# Side chains at the interface of a nanobody and a DUF2218 protein

The target was a DUF2218 domain-containing protein from Actinomycetes: MTFVSEGTSATDRAERYGSQLVKHFTHKDLEGSWEDGRGFVRFSAGLASFTAAPDALRLRVEADSEEGVERLRDVVERHLVRFGTRDELTVTWSDSGSEN

The starting binder was a nanobody (VHH) of 126 residues: QVQLVETGGGLVQPGGSLRLSCTASGFTVRNRPMRWVRQAPGKGLEWLSGILGLRGKTTYADSVKGRFTISRDNAKNTLYLQMNSLQPDDTAVYFCAAEADGDAGVLYPKPIKYYWGQGTQVTVSS

Predicted complex (target, then binder):
Amino acid sequence: MTFVSEGTSATDRAERYGSQLVKHFTHKDLEGSWEDGRGFVRFSAGLASFTAAPDALRLRVEADSEEGVERLRDVVERHLVRFGTRDELTVTWSDSGSEN
Amino acid sequence: QVQLVETGGGLVQPGGSLRLSCTASGFTVRNRPMRWVRQAPGKGLEWLSGILGLRGKTTYADSVKGRFTISRDNAKNTLYLQMNSLQPDDTAVYFCAAEADGDAGVLYPKPIKYYWGQGTQVTVSS
Repeated sequence: MTFVSEGTSATDRAERYGSQLVKHFTHKDLEGSWEDGRGFVRFSAGLASFTAAPDALRLRVEADSEEGVERLRDVVERHLVRFGTRDELTVTWSDSGSEN
Repeated sequence: QVQLVETGGGLVQPGGSLRLSCTASGFTVRNRPMRWVRQAPGKGLEWLSGILGLRGKTTYADSVKGRFTISRDNAKNTLYLQMNSLQPDDTAVYFCAAEADGDAGVLYPKPIKYYWGQGTQVTVSS
């Protein structure tokens, strides 16, 4: 059973922040890539994926438990907010429940 | 140097309340996953409650849900456990613990390490 949460961070620099997130984690030896405005990082706790839109970075995290999703949200949000301090980035999450 | 110091334990009558404090130094509680655990005489460790992340999501063991409340005060760098409706089987040493690296257990397939306090005794007796 897979739990999912989707988030959005308003920014006109979504491509830069998305690629920065993925690069940060791949430098920590995690599997991930960023191509054509889309990317992902595979954590031990689950998967995070990102999509750059003109006015937002869209985020999706998935894990095998609700706790796992909460931990992934926390890790991804903290890093994005820190990278985007100058732009005062925030993330708004919505729970979409389990898939499959 | 990381240090966790618990205070607020003591003797209380059945039905009473106590609030435990855990003051951290060497890191900030704001973003650190932290938990309360207890050990009754002659028993193993029992996880009670946790608080997670920037938003402070809280979780509870079924045995304490509705009676215990975890919270934190970021300005005082302190974690709390409010314990209500205490009963004799709540008698234990209570510990706070913090994940040594708030990200490592999420990022990597390896055991989560914790910093531990020395504990504070709670005794529920008439």

Residues are numbered sequentially along each chain, without an antibody numbering scheme. On the target, the site included a helical stretch bearing charged E70, R71, D74, E77 and R78 along with nonpolar V75. It also took in helical K28, strand residue F43, and loop residues L30, S44 and A45. The binder's CDR1 and CDR2 loops met the charged stretch, while CDR3 reached both parts of the site.

Each step mutated the best design so far, called the template. All structures and binding effects described here, however plausible, were computed rather than measured.

## 1. L107H

Predicted affinity for the target decreased following L107H, with the starting template as reference. In CDR3, L107 had rested against target L30 and F43 and shared a backbone hydrogen bond with target S44. The histidine variant could not be placed reliably, so its contacts were unknown, but a polar ring probably suited this hydrophobic patch poorly. Leucine stayed.

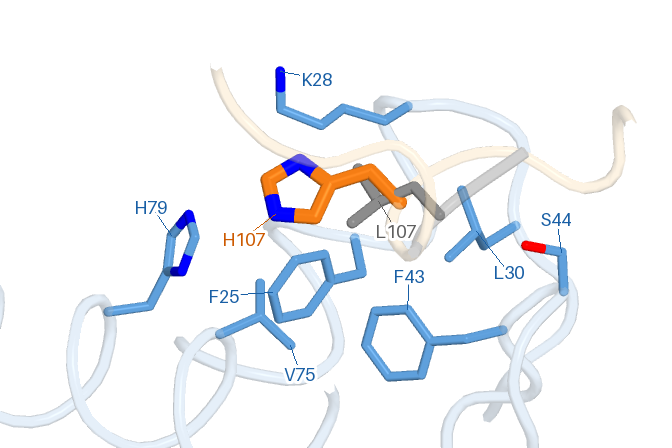
L107H is shown with target F25, K28, L30, F43, S44, V75 and H79, with the old side chain gray, the new one orange and target residues blue. Dashes in these pictures mark polar contacts in a single prediction; only those that persist from model to model count as bonds in the text.

## 2. G102P

With G102P in place, the binder was predicted to bind better. G102 in CDR3 had only grazed target R71, and proline extended this light contact to target V75 and R78. Proline restricts the backbone where glycine leaves it free, so the gain may have come from a better organized loop and a little added nonpolar surface. G102P entered the template.

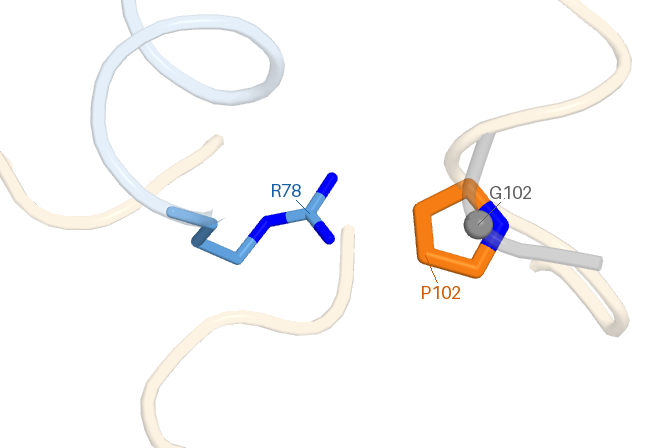
G102P is shown with target R78.

## 3. R55G

The R55G complex was modelled to be about as tight as the template's. R55 in CDR2 had formed a salt bridge with target E77 in the starting design, but in the current template it lay near the like charge of target R73. Glycine made no lasting contact. The arginine apparently offered little net benefit, and the mutation was not carried forward.

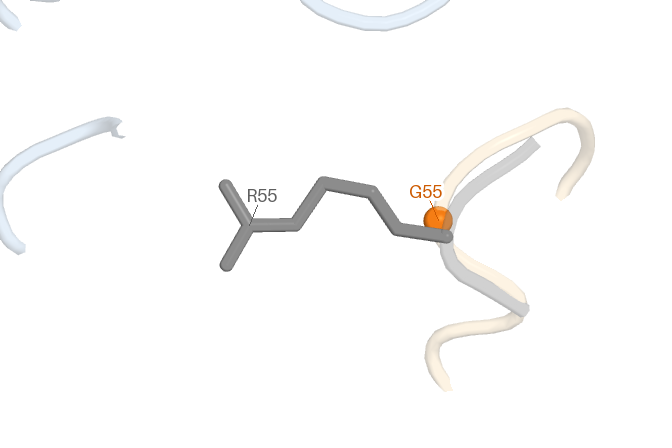
R55G is shown with the old binder laid onto the new pose and no target residue close enough to draw.

## 4. L54R

Against the template, the L54R variant roughly tied on predicted affinity. L54 in CDR2 had leaned on target E77 and hydrogen-bonded through its backbone to target D74. Arginine kept that bond, which needs no particular side chain, but lost the packing and formed no salt bridge with either acid. The template kept leucine.

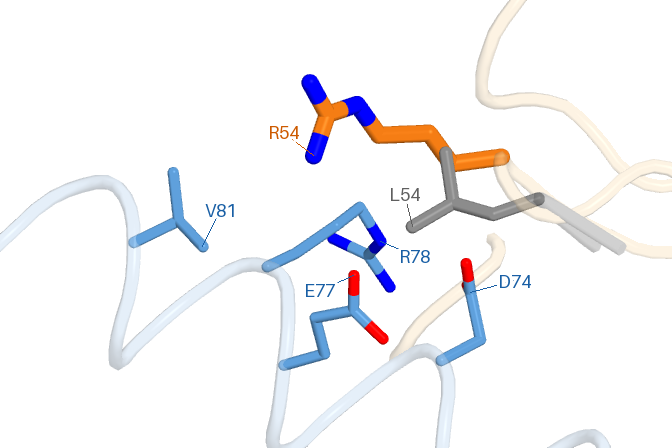
L54R is shown with target D74, E77, R78 and V81.

## 5. V29I

Computed affinity was essentially maintained following V29I. Neither valine nor isoleucine at this CDR1 position touched the target consistently, so the extra methylene group presumably had little to act on. The template was unchanged.

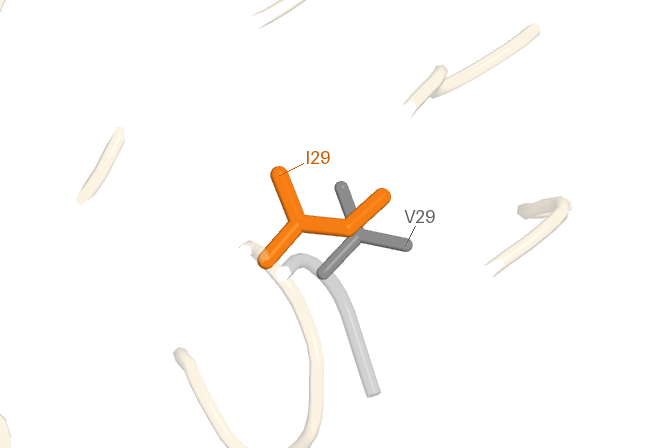
V29I is shown with no target residue close enough to draw.

## 6. G105P

With G105P in place, the binder was expected to hold the target better. G105 had made no stable contact, whereas proline brushed target S44 and R71. Such faint contacts explained little by themselves, and stiffening of CDR3 just before binder V106 and L107 seemed a likelier cause. G105P joined G102P in the template.

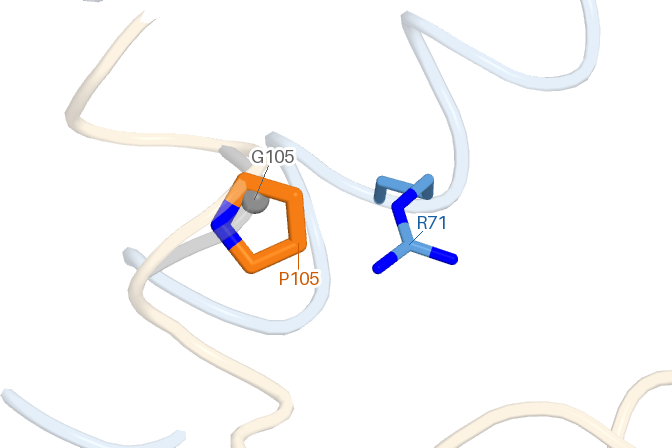
G105P is shown with target R71.

## 7. G53H

The G53H complex was predicted to be less tight than the template's. G53 in CDR2 had scarcely reached target D74, while histidine packed against it and formed a hydrogen bond. Binder P102 also gained a backbone hydrogen bond to target R71, but binder L54 lost its own to target D74. Making room for the ring may have cost more than the new bonds returned. Glycine was retained.

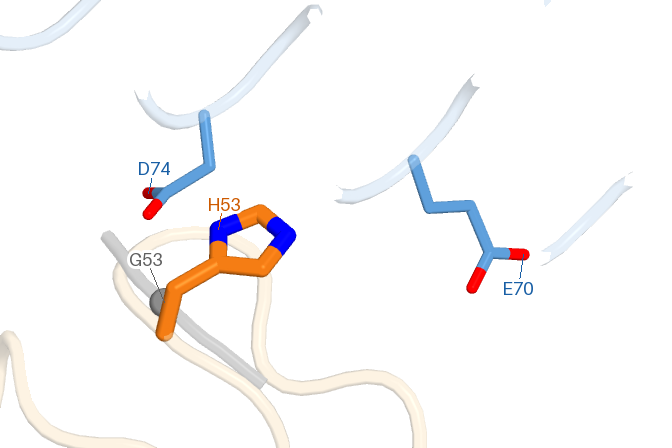
G53H is shown with target E70 and D74.

## 8. D103Q and L107Q

Against the template, the variant with D103Q and L107Q lost heavily on predicted affinity. In CDR3, D103 had formed a salt bridge with target R78, and L107 had nestled against target F25, L30 and F43. No dependable pose emerged for the variant. Removing a charge partner and putting an amide on a hydrophobic patch could each have hurt, and their shares could not be separated. Neither mutation was kept.

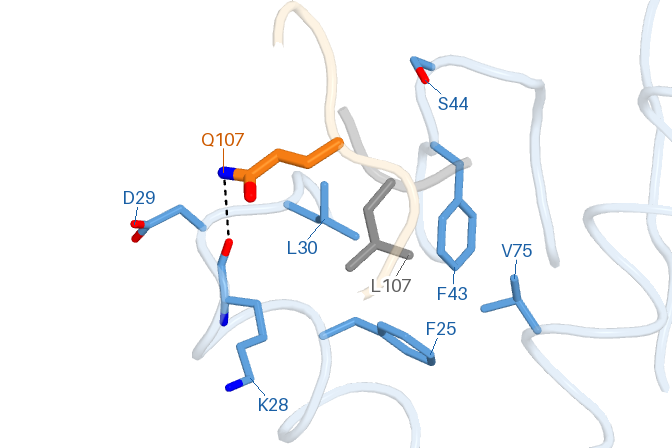
L107Q is shown with target F25, K28, D29, L30, F43, S44 and V75.

## 9. L52I and P109G

Following L52I and P109G, predicted affinity increased greatly over the template. In CDR2, isoleucine preserved the leucine's packing on target E70 and R71 and added target D74. In CDR3, P109 had only skimmed target S44, whereas glycine made a backbone hydrogen bond to it. Elsewhere, binder L54 gained packing on target R78 and V81, and binder P102 on target R78. Binder N31 lost its packing on that arginine, and binder L54 its backbone bond to target D74.

The differently branched isoleucine may have fitted the helix more closely, while glycine offered flexibility and a backbone NH that proline lacks. Neither was tested alone, so the credit belonged to the pair, and both entered the template.

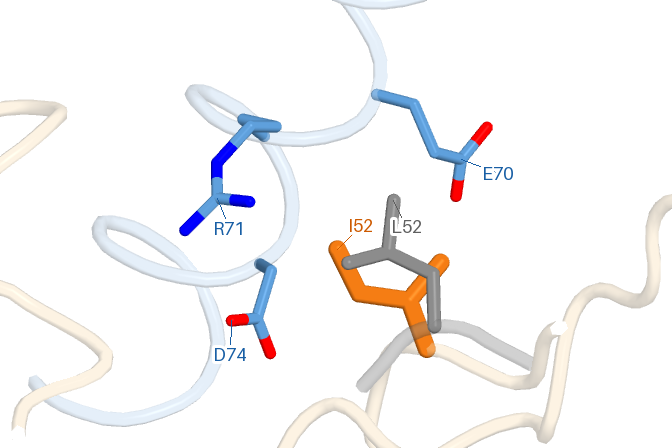
L52I is shown with target E70, R71 and D74.

## 10. K57R and D101G

With K57R and D101G in place, the binder was predicted to bind far worse. K57 in CDR2 had lain against target E70, while D101 in CDR3 had no persistent target contact. The variant's pose was too uncertain for contacts to explain the loss. A bulkier charged group or a looser CDR3 might have contributed. Both mutations were dropped.

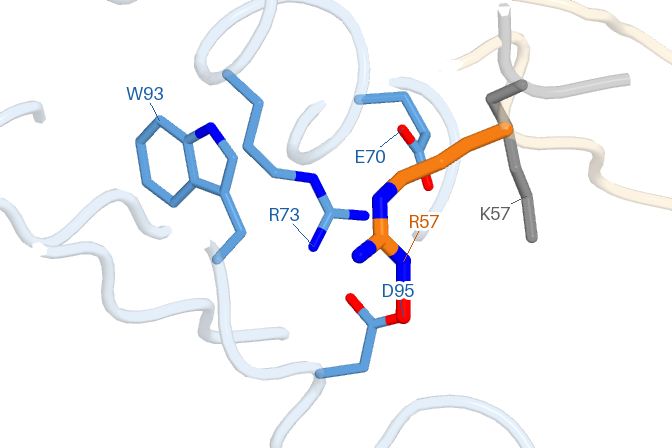
K57R is shown with target E70, R73, W93 and D95.

## 11. I52K and L107M

The complex carrying I52K and L107M was computed to be less tight than the template's. Lysine exchanged the isoleucine's packing on target E70, R71 and D74 for a salt bridge with E70. Methionine kept the leucine's contacts and also reached target K28.

Binder R55 gained a salt bridge with target E77 and binder V106 met target F43, but binder L54, K57 and P102 lost packing on target V81, E70 and R78, respectively. The new charge pairs may not have repaid the poorer fit along the helix, although neither mutation could be blamed alone. The template stood.

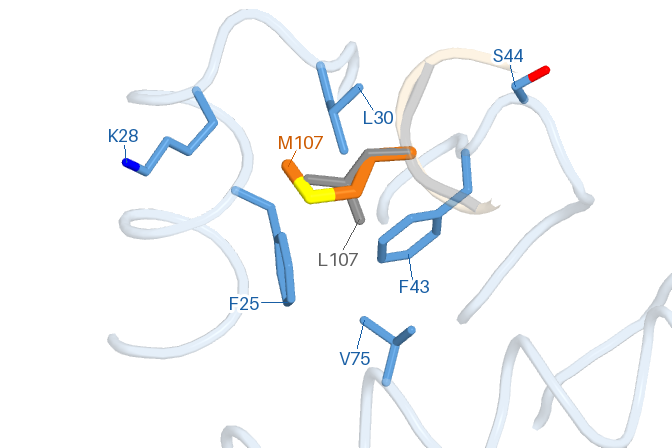
L107M is shown with target F25, K28, L30, F43, S44 and V75.

## 12. K57Y and P105G

Against the template, the variant with K57Y and P105G lost by a wide margin on modelled affinity. Tyrosine spread over target E66, E67 and E70, where lysine had packed only on E70. Glycine traded the proline's light touch on target R71 for one on target S44. Binder V106 gained target F43, but binder I52, L54 and P102 lost packing on target D74, V81 and R78, respectively.

Reversing the proline substitution of step 6 plausibly contributed, though the tyrosine's share was unknown. Neither mutation was adopted.

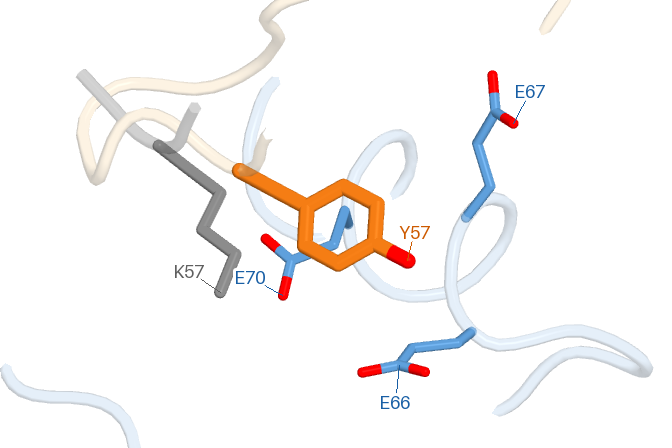
K57Y is shown with target E66, E67 and E70.

## 13. Y108R and G109F

Following Y108R and G109F, predicted affinity fell sharply. Y108 had hydrogen-bonded to the backbone of target K28 and rested on target L30, whereas arginine merely grazed target K28, D29 and S44. Phenylalanine lost the glycine's bond to target S44 and found no stable contact.

Backbone bonds from binder V106 to target A45 and from binder L107 to target S44 also disappeared, although binder P105 gained one to S44. Together the mutations seemed to disturb the alignment of CDR3 with the target loop, and both were discarded.

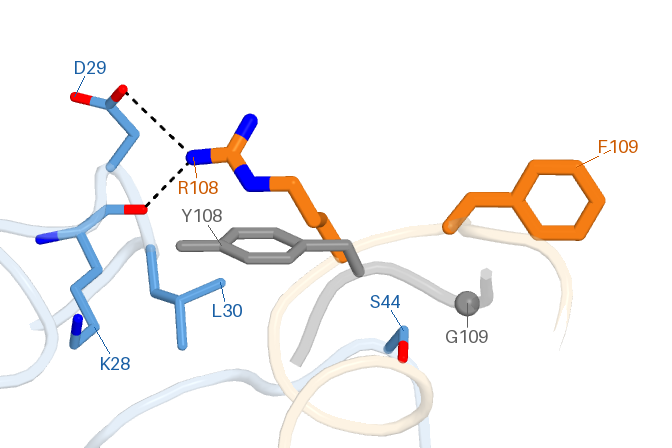
Y108R and G109F are shown with target K28, D29, L30 and S44.

## 14. V106M

With V106M in place, the binder was expected to bind much worse. V106 had paired its backbone with target S44 and A45 and fitted against target R71, L72 and V75. Methionine kept all of this and added packing on target A45 and G68, but binder I52 lost its packing on target E70. The longer side chain may have overfilled the space and shifted the binder. Valine stayed.

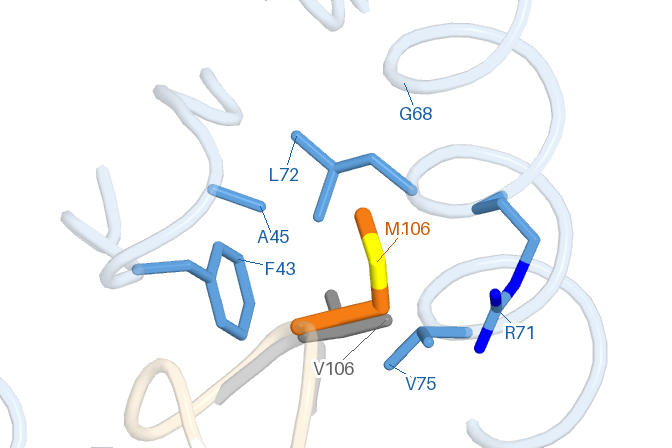
V106M is shown with target F43, A45, G68, R71, L72 and V75.

## 15. K57N

The K57N complex was predicted to be about as tight as the template's. Asparagine packed on target E70 as lysine had and added a hydrogen bond to it, while binder R35 came near the like charge of target R71. These effects may have cancelled, or the new bond may simply have replaced one to water. The template kept lysine.

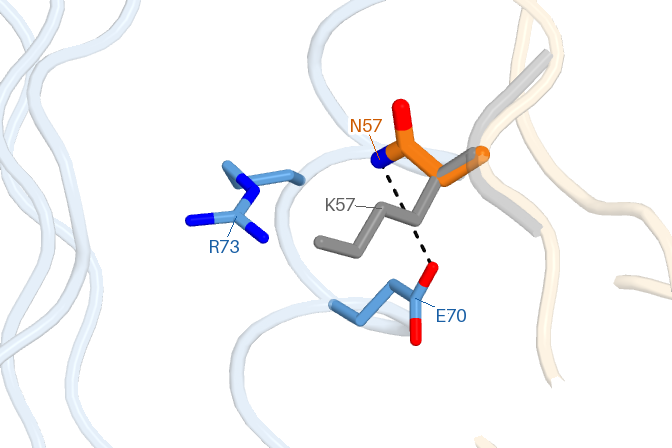
K57N is shown with target E70 and R73.

## 16. P102Y

Against the template, the P102Y variant lost badly on computed affinity. Both residues packed on target R78, but the contacts of CDR2 changed. Binder I52 came away from target E70 and D74, and binder L54 left target V81 while regaining its backbone bond to target D74. A large ring without proline's backbone constraint may have altered how the binder sat on the helix. Proline remained.

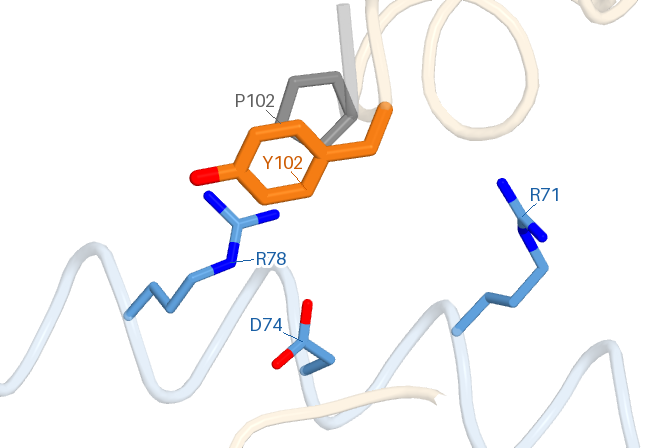
P102Y is shown with target R71, D74 and R78.

## 17. P33E and G109M

Following P33E and G109M, modelled affinity decreased greatly. P33 in CDR1 had lightly touched target D74, and G109 had hydrogen-bonded through its backbone to target S44. The variant gave no trustworthy pose. Repulsion between the glutamate and target D74 was one possible cause, and loss of a backbone shape favored by glycine was another. Neither mutation was carried forward.

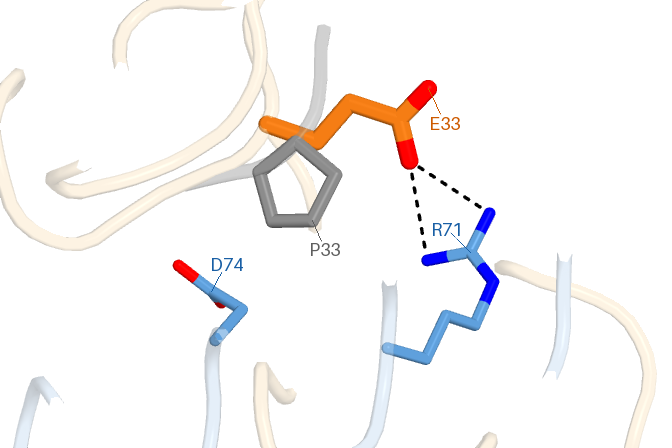
P33E is shown with target R71 and D74.

## 18. E99Q

With E99Q in place, the binder was predicted to bind far more weakly. E99 in CDR3 had formed a salt bridge with target R71, and glutamine held no steady contact. Binder K57 gained a salt bridge with target E70 but also approached the like charge of target R73. Because glutamine nearly matches glutamate in size, the result pointed to the negative charge as the important feature. Glutamate was kept.

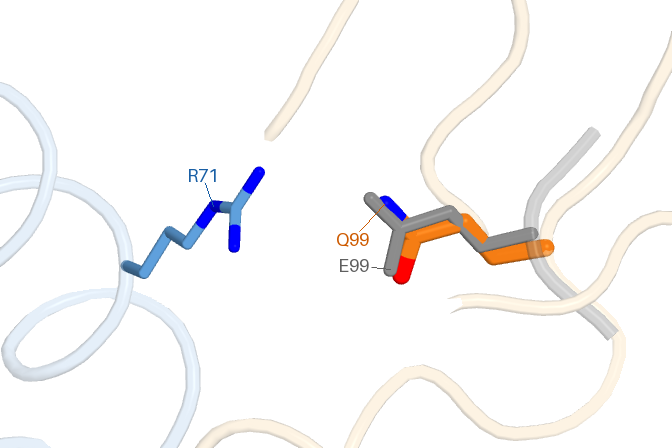
E99Q is shown with target R71.

## 19. L54W

The L54W complex was computed to be much less tight than the template's. Tryptophan retained the leucine's packing on target E77, R78 and V81, and added a hydrogen bond to E77 and a backbone bond to target D74. Binder P102, however, lost its packing on target R78.

The contacts did not readily explain so large a drop. Flexible arginine had been tolerated here in an earlier template, so the rigid bulk of the indole may have been the difficulty. Leucine stayed.

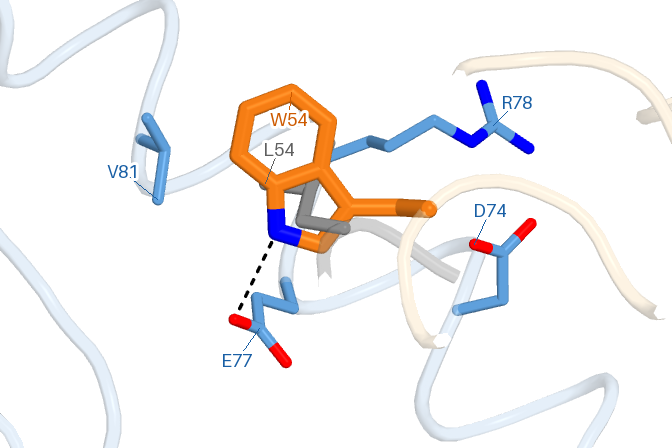
L54W is shown with target D74, E77, R78 and V81.

## The final design and what the target wants

The best design overall was the template formed in step 9: QVQLVETGGGLVQPGGSLRLSCTASGFTVRNRPMRWVRQAPGKGLEWLSGIIGLRGKTTYADSVKGRFTISRDNAKNTLYLQMNSLQPDDTAVYFCAAEADPDAPVLYGKPIKYYWGQGTQVTVSS

It carried L52I, G102P, G105P and P109G, and was predicted to bind far better than the start, with a confidently modelled interface.

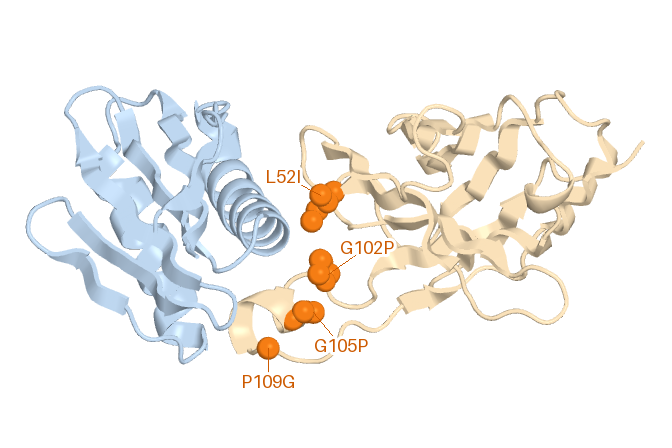
The whole final complex is shown with the target pale blue, the binder pale orange and the side chains that differ from the start as orange spheres.

The predictions favored a CDR3 that hydrogen-bonded through its backbone to target S44 and A45. Within it, they favored compact V106 against target R71, L72 and V75, hydrophobic L107 against target F25, L30 and F43, and aromatic Y108 beside target K28 and L30. Prolines at binder positions 102 and 105 each helped, probably by shaping the loop, and glycine appeared to suit position 109.

Along the charged helix, the predictions favored acidic E99 and D103 on the binder opposite target R71 and R78, with medium-sized aliphatic I52 and L54 lying along the surface. Support for binder I52, D103, Y108 and G109 came only from contacts and paired mutations, and was therefore less direct. Binder positions 29, 55 and 57 each tolerated a substitution.

The changes to avoid in the binder, by these predictions, were polar residues at 107, loss of the charge at 99, and bulky replacements at 53, 54, 102 and 106. Larger side chains often added contacts of their own while neighboring residues lost theirs, so the predictions favored a close fit across the whole site over extra contacts at any one position.